Fitting an antibody to a charged helix on a bacterial DUF3303 protein

A protein surface rich in charged and polar side chains is already well served by water, and a binder has to make up for whatever water it displaces. That is the problem posed by this site on a bacterial DUF3303 domain-containing protein, where a helix and the neighboring loop and strand mix acids, lysines and amides with a proline and a little aromatic surface.

Target sequence: MPHYHITFTHSLENCMGVPNPDKEAMELWKQIEPNASDNNVKIEFFKMNPTEHKIFMLLEAEDYLDIEKTIGQCKKTGVFSITPVIDWSVGSKLNEE

Starting antibody Fv: VH: QVQLQESGPGLVKPSETLSLTCTVSGFIVGEHVWHWVRQAPGKGLEWLGVIFTMGFTRYNTPFTSRLTISVDTSKNQFSLKLSSVTAADTAVYYCARADDSALDHWGQGTLVTVSS VL: EIVLTQSPDFQSVTPKEKVTITCRASQSVRRRLHWYQQKPDQSPKLLIKHATELQSGIPSRFSGSGSGTDFTLTINSLEAEDAATYYCQQTVSKQKTFGQGTKLEIK

Folding the sequences together gives this model.
């Protein structure tokens, strides 16, 4: 199944780690796990760097639409970078003859 | 060295609340997805509910008004409360960890009997 | 609710035989179907995840196949220790469900 490396960042005004964070934004992020379950998406990792204001995920899904159904609700809280990726051993063989 | 261990009263009176705790070792409870499953004597497995890492819960429909699943990160435990029990709630109760929806670690189970 | 129907409910089997157990879903569960083994007075143990993936530590005589609505658990060359009840579980819906179980006994 295809893998997608995901980076997320937000502006300082939308940070969920500030005092009195946006509860609506936090609720959208809480839905990622159940949404992944509902859409046959495997979360390989889900990590954050709070000081850098970044969240990182590796998701495995059969179709890209399943990725959108899993994380898309969070797009109004910041900016995603979504990059399809393959294993190094597979990529290193693409130019062999 | 992962272990899950259910604990709680083995006997509960009708109309009271069944309360169980799963003590977890080898995993940090707040970093994983946890389920409760039960099995009435001589019967099959029945899924009760799940708690996700950020606290979202989902319960099997017949239990939504009676069931609460919660996590205590300070004790590395998660728990089950089932209110207003009847004899139909007599079962072996299992706690379990999910990995990509598959229940790959189970507790040993604890029998709870609902009787006067 | 997605109903899982296993066949057979019970089977008496001879060691070294090939055994198949089926699980039929009332609607598609894609590949989110898991198989568990439960020996008497023990907790269930995961055998197969996502229809076909053998769980770490499970003997290679166990295998799973299928997708959508029709699934099979196969035991190639049954051993005496495989006498148990087997359950399928679907996890595609918000309401997780188990099959009714298939009990295998040794002749």
């Amino acid at each position: 199944m295809p893998h997608y490396h995901i980076t997320f960042t937000h502006s300082l005004e939308n940070c969920m780690g500030v005092p009195n964070p946006d509860k609506e934004a936090m609720e959208l992020w809480k839905q990622i796990e159940p949404n992944a379950s509902d859409n046959n998406v495997k979360i390989e990792f889900f990590k954050m760097n709070p000081t850098e204001h970044k969240i990182f995920m590796l998701l495995e899904a059969e179709d890209y639409l399943d990725i959108e159904k899993t994380i898309g609700q969070c797009k109004k809280t910041g900016v995603f970078s979504i990059t399809p990726v393959i294993d190094w051993s597979v990529g290193s063989k693409l130019n062999e003859e | 060295q992962v272990q899950l261990q259910e604990s709680g009263p083995g006997l509960v009176k009708p109309s009271e609340t069944l309360s169980l705790t799963c003590t977890v070792s080898g995993f940090i409870v707040g970093e994983h997805v946890w389920h409760w499953v039960r099995q009435a004597p001589g019967k099959g497995l029945e899924w009760l509910g799940v708690i996700f890492t950020m606290g979202f819960t989902r319960y099997n429909t017949p239990f939504t008004s009676r069931l609460t699943i919660s996590v205590d990160t300070s004790k590395n435990q998660f728990s089950l409360k089932l209110s207003s029990v009847t004899a139909a709630d007599t079962a072996v109760y299992y706690c379990a960890r999910a990995d990509d929806s598959a229940l790959d670690h189970w507790g040993q189970g604890t029998l709870v009997t609902v009787s006067s | 609710e997605i109903v899982l129907t296993q066949s057979p409910d019970f089977q008496s089997v001879t060691p070294k035989e090939k055994v198949t157990i089926t699980c039929r879903a009332s609607q598609s569960v894609r590949r989110r179907l898991h198989w568990y083994q439960q020996k008497p007075d023990q907790s269930p143990k995961l055998l197969i995840k996502h229809a076909t993936e053998l769980q770490s530590g499970i003997p290679s005589r166990f295998s799973g196949s299928g997708s959508g609505t029709d699934f099979t658990l196969t035991i190639n060359s049954l051993e005496a220790e495989d006498a148990a009840t087997y359950y399928c579980q679907q996890t595609v819906s918000k309401q997780k469900t188990f099959g009714q179980g298939t009990k295998l006994e040794i002749k």

All structures and outcomes here come from computational prediction rather than measurement, so real binding may differ. Antibody residues carry H: or L: for the heavy or light chain, target residues have no prefix, and numbering is sequential along each chain.

At the start, CDR-H2 lies along the helix from Lys30 to Asp38, while H:Asp100 meets Lys42 and the light chain reaches Asp38, Asn40, Glu62 and Asp66. Each variant is made from the best design so far and compared with it.

Q: H:Met54 in CDR-H2 rests against Lys30. What does H:M54W do?

A: It is predicted to impair binding. The model finds no reliable placement for the antibody, so the cause is uncertain, though a rigid indole may fit less readily than a flexible methionine.

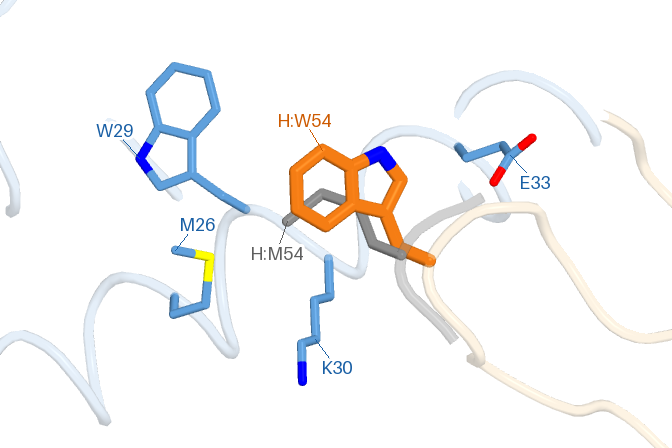
H:M54W near Trp29, Lys30 and Glu33, with the old side chain in gray, the new one in orange and target residues in blue. The close-ups each come from a single predicted structure, whose polar contacts are dashed; the text goes by what most predictions agree on, which may be fewer bonds.

Q: H:Ser101 in CDR-H3 has no lasting contact with the target. How does H:S101Q fare?

A: The predicted effect is positive, and the mutation is kept. Glutamine lies against Ser37 and hydrogen bonds to its side chain and backbone. Its longer reach probably explains the gain, which comes even though L:Arg30 loses its salt bridges to Glu62 and Asp66.

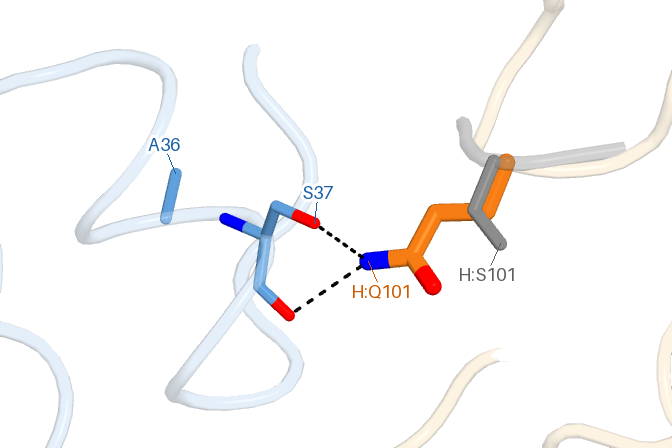
H:S101Q beside Ala36 and Ser37.

Q: H:Phe52 now covers Glu33, Pro34 and Ser37, while H:Met54 touches Lys30 and Phe46 and hydrogen bonds through its backbone to Glu33. What if H:F52K/H:M54D puts charges at both positions?

A: This variant is far less likely to bind, by the model, and has no dependable bound structure. Losing nonpolar surface is a plausible cause, but the two mutations cannot be judged separately.

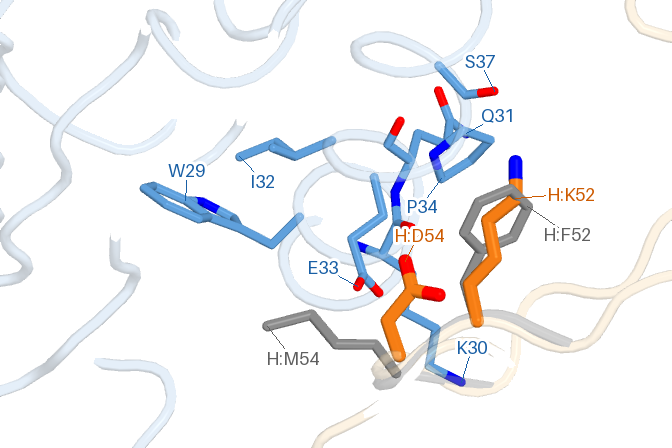
H:F52K/H:M54D laid onto the earlier design's pose, along Trp29 to Pro34 and Ser37.

Q: What about H:M54K alone, replacing the methionine next to Lys30 and Phe46?

A: It is computed to be strongly unfavorable, and the antibody's position becomes uncertain. Lysine is long and flexible too, so the trouble may be its charge, close to another lysine and an otherwise nonpolar contact.

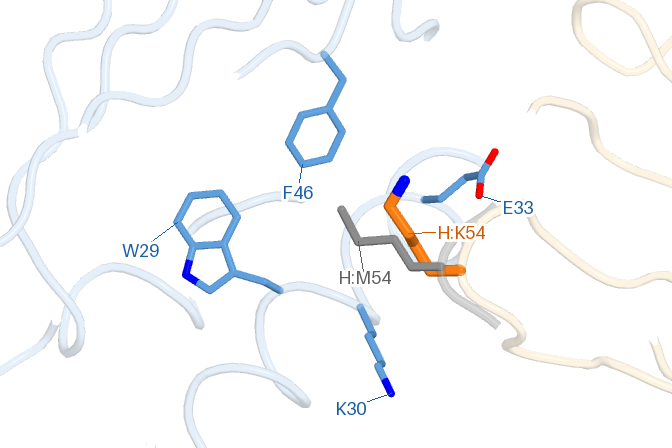
H:M54K with Trp29, Lys30, Glu33 and Phe46.

Q: H:Thr53 sits against Glu33, hydrogen bonding to it with both backbone and side chain. What follows from H:T53Y?

A: The predicted effect is large and negative, with no trustworthy complex to inspect. Tyrosine keeps a hydroxyl but holds it much farther out, presumably too far to share the glutamate with the backbone.

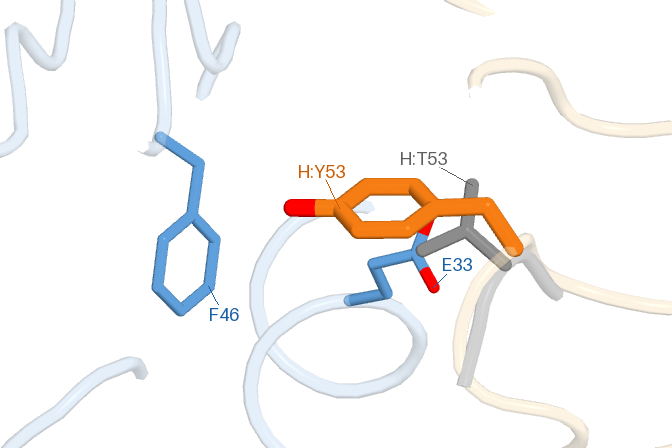
H:T53Y near Glu33 and Phe46.

Q: H:Phe56 leans on Pro34. How does H:F56T compare?

A: Predicted binding is about the same, so phenylalanine stays. Threonine still touches Pro34 and adds a hydrogen bond to the Lys30 backbone. Elsewhere, H:Arg58 meets Pro34 and L:Arg30 regains its salt bridges. The ring appears replaceable, with the new contacts perhaps offsetting its loss.

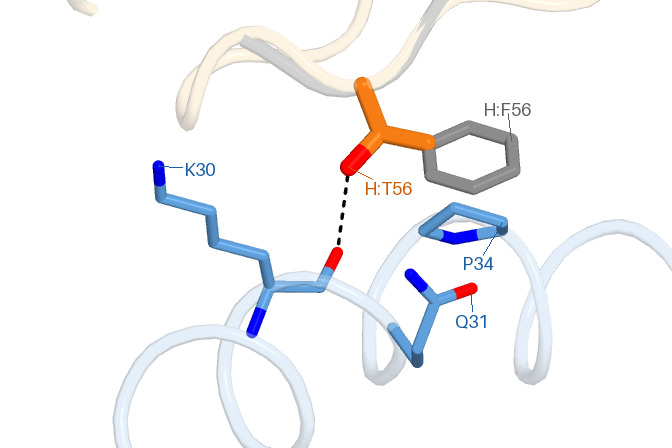
H:F56T beside Lys30, Gln31 and Pro34.

Q: What happens when H:T53D replaces the threonine that bonds to Glu33?

A: The mutation is predicted to impair binding severely, and no clear docking emerges. Aspartate probably repels Glu33 and, like tyrosine, cannot supply a hydroxyl close to the backbone.

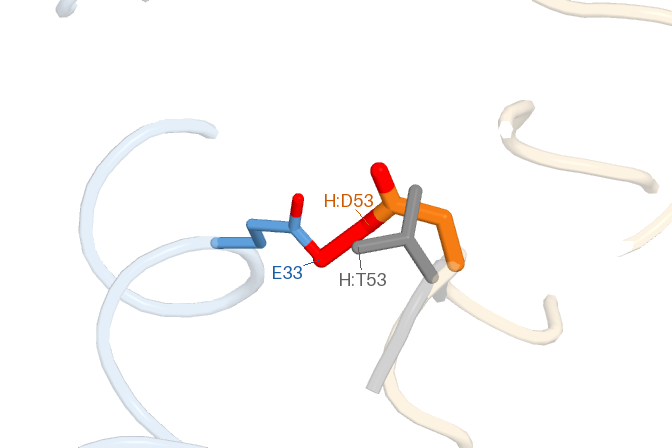
H:T53D next to Glu33.

Q: H:Arg58 forms a salt bridge with Asp38, and H:Met54 contacts Lys30 and Phe46. What does H:M54A/H:R58K do?

A: The pair is computed to be highly unfavorable, leaving the binding geometry unresolved. Alanine removes most of a nonpolar side chain, while lysine keeps arginine's charge without its forked shape. Either or both could be responsible.

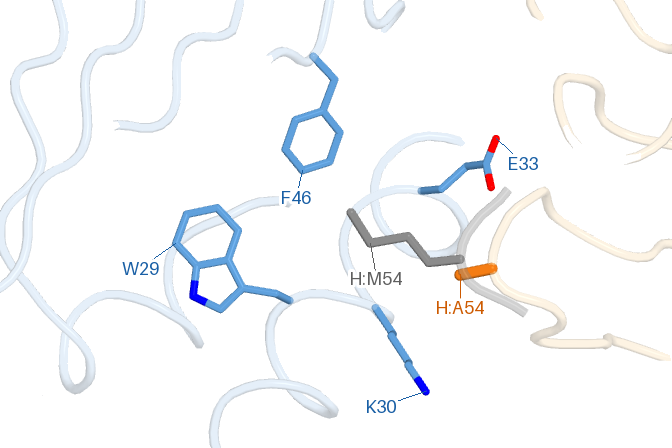
H:M54A with Trp29, Lys30, Glu33 and Phe46.

Q: H:Phe52 lies over Glu33, Pro34 and Ser37. What comes of H:F52W?

A: It is predicted to improve binding greatly, and joins H:S101Q in the best design so far. Tryptophan covers Glu33 and Pro34, and L:Arg30 gains a contact with Asn40. The contacts alone do not explain so large a gain, but the broader ring may cover the proline and the glutamate's carbon stem more fully.

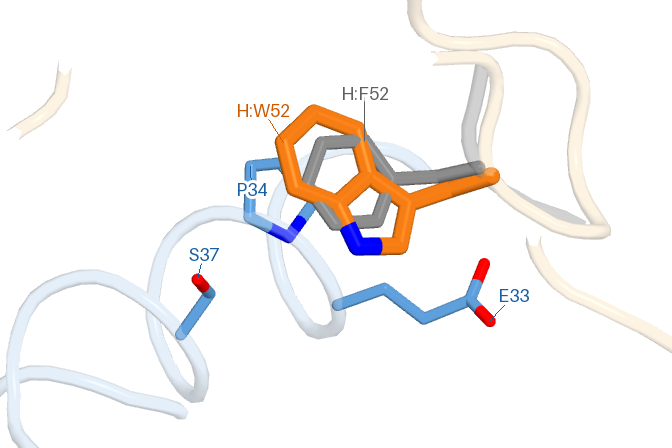
H:F52W against Glu33, Pro34 and Ser37.

Q: With H:Trp52 in place, H:Met54 touches Trp29 as well as Lys30 and Phe46. How does H:M54W fare in this setting?

A: By the model, this variant is much less likely to bind. Tryptophan keeps those partners and the backbone bond to Glu33, and also reaches Met16 and Met48. Nothing in these contacts accounts for the drop, though accommodating the bulky ring may strain the fit. Touching more residues does not guarantee a better interface.

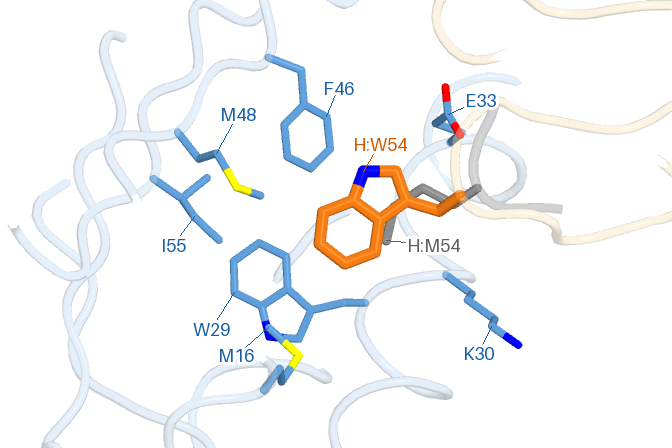
H:M54W among Met16, Trp29, Lys30, Phe46 and Met48.

Q: What if H:M54G removes the side chain that meets Trp29, Lys30 and Phe46?

A: The predicted effect is negative. Glycine only grazes Lys30 and Glu33. H:Trp52 picks up Ser37 and L:Arg30 pairs with Asp66, but these apparently fail to repay the lost nonpolar packing.

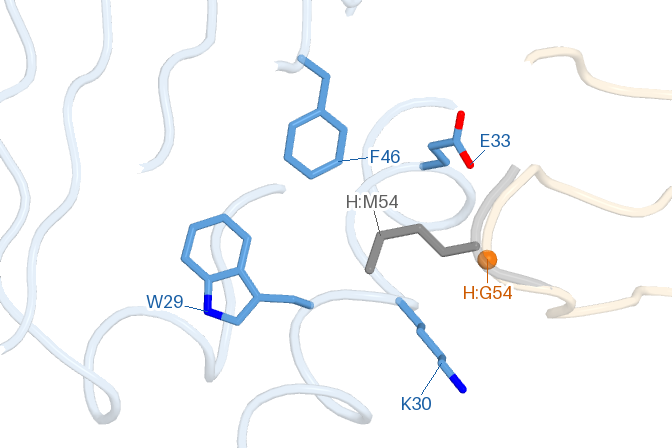
H:M54G near Trp29, Lys30, Glu33 and Phe46.

Q: L:Lys94 in CDR-L3 lies against Asp38, while H:Met54 occupies the patch around Trp29 and Phe46. What is the effect of H:M54V/L:K94Y?

A: It is computed to be very unfavorable, and the model cannot settle on a bound arrangement. Valine is short and branched, and tyrosine removes a positive charge near an acid, but their separate costs are unknown.

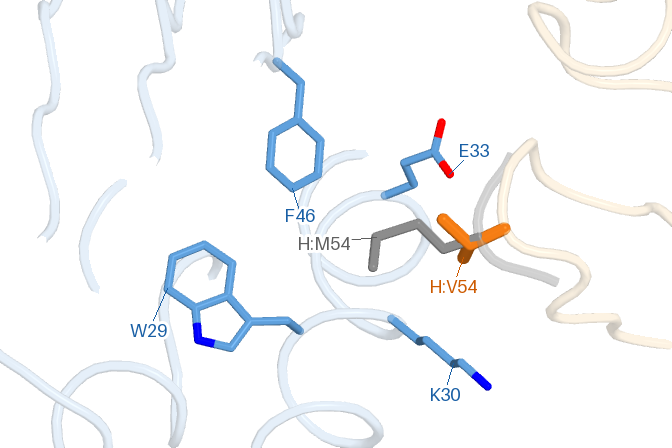
H:M54V beside Trp29, Lys30, Glu33 and Phe46.

Q: H:Phe56 now contacts Gln31 and Pro34, and H:Gln101 only brushes Ser37. How does H:F56S/H:Q101L do?

A: The pair is computed to be favorable, and both mutations carry forward. Serine keeps the Pro34 contact and hydrogen bonds to the Lys30 backbone, while leucine just skims Ser37. Threonine makes the same bond in the earlier variant with no net benefit, so the contacts leave the gain unexplained, and neither mutation can take sole credit.

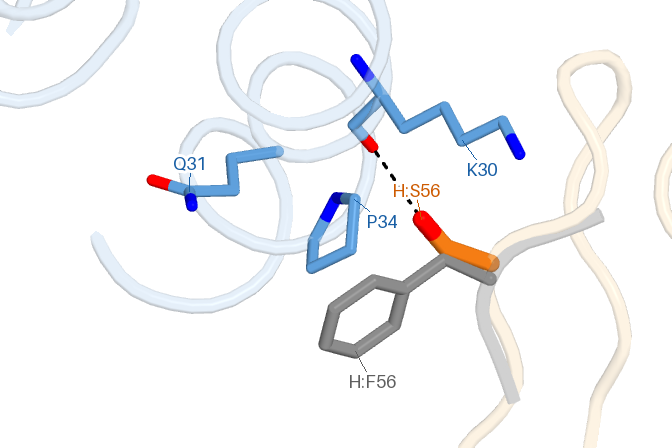
H:F56S with Lys30, Gln31 and Pro34.

Q: H:Arg58 still pairs with Asp38. What does H:R58S change?

A: The variant is less likely to bind, by the model. Serine hardly reaches Pro34, H:Ser56 trades its packing against Pro34 for Lys30, and H:Trp52 adds Ser37. L:Lys94 takes up a salt bridge with Asp38, but this seems an incomplete substitute for arginine's.

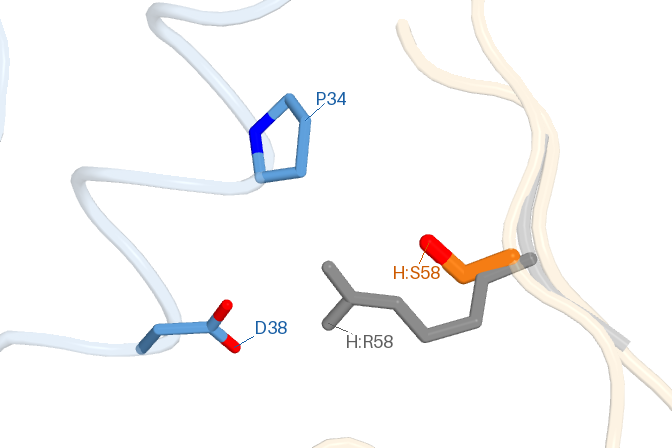
H:R58S near Pro34 and Asp38.

Q: What happens with H:M54T, at the methionine that lies against Trp29, Lys30 and Phe46?

A: It is predicted to impair binding. Threonine retains only Lys30, and H:Ser56 loses Pro34. The side chain is probably too short to reach the aromatic residues.

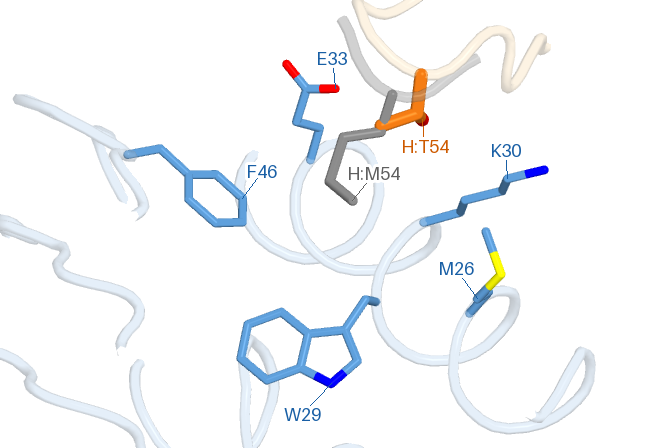
H:M54T with Trp29, Lys30, Glu33 and Phe46.

Q: H:Trp52 covers Glu33 and Pro34. How does H:W52Y compare?

A: The predicted effect is strongly negative. Tyrosine keeps both contacts and hydrogen bonds to Ser37, and H:Arg58, H:Leu101 and L:Arg30 gain contacts too, but H:Met54 loses Phe46. That loss may contribute, and tyrosine, like phenylalanine, may simply offer too little ring surface here.

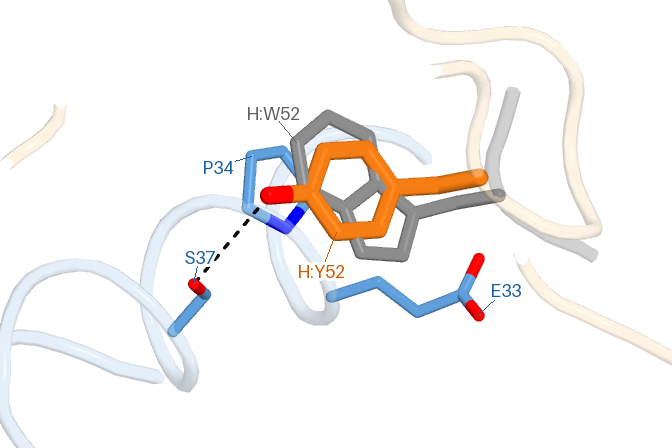
H:W52Y against Glu33, Pro34 and Ser37.

The best design overall carries H:F52W/H:F56S/H:S101L. It is far more likely to bind than the start, by the model, although confidence in its predicted interface is moderate.

Final sequence: VH: QVQLQESGPGLVKPSETLSLTCTVSGFIVGEHVWHWVRQAPGKGLEWLGVIWTMGSTRYNTPFTSRLTISVDTSKNQFSLKLSSVTAADTAVYYCARADDLALDHWGQGTLVTVSS VL: EIVLTQSPDFQSVTPKEKVTITCRASQSVRRRLHWYQQKPDQSPKLLIKHATELQSGIPSRFSGSGSGTDFTLTINSLEAEDAATYYCQQTVSKQKTFGQGTKLEIK

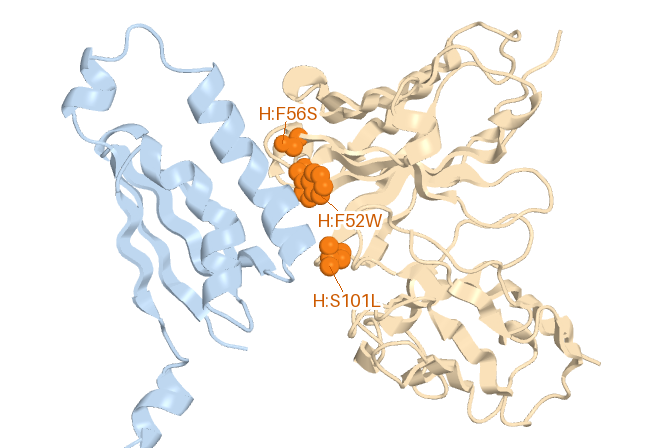
The whole final complex, with the target in pale blue, the binder in pale orange and side chains that differ from the start as orange spheres.

For this target, the predictions favor an interface built around CDR-H2. They prefer tryptophan's broad ring at H:52 over Glu33 and Pro34, threonine's compact hydroxyl at H:53 for Glu33, a long, flexible, uncharged methionine at H:54 against Trp29, Lys30 and Phe46, and arginine at H:58 opposite Asp38. H:56 accepts a small hydroxyl side chain, with serine favored alongside leucine at H:101.

Around that core, the modelled complex pairs H:Asp100 with Lys42, while L:Arg30, L:Arg32, L:Lys94 and L:Lys96 line Ser37, Asp38 and Asn40, though none of these is tested alone. The predictions argue against a smaller ring at H:52, a bulky or acidic residue at H:53, a charged, shortened or oversized side chain at H:54, and giving up the salt bridge at H:58.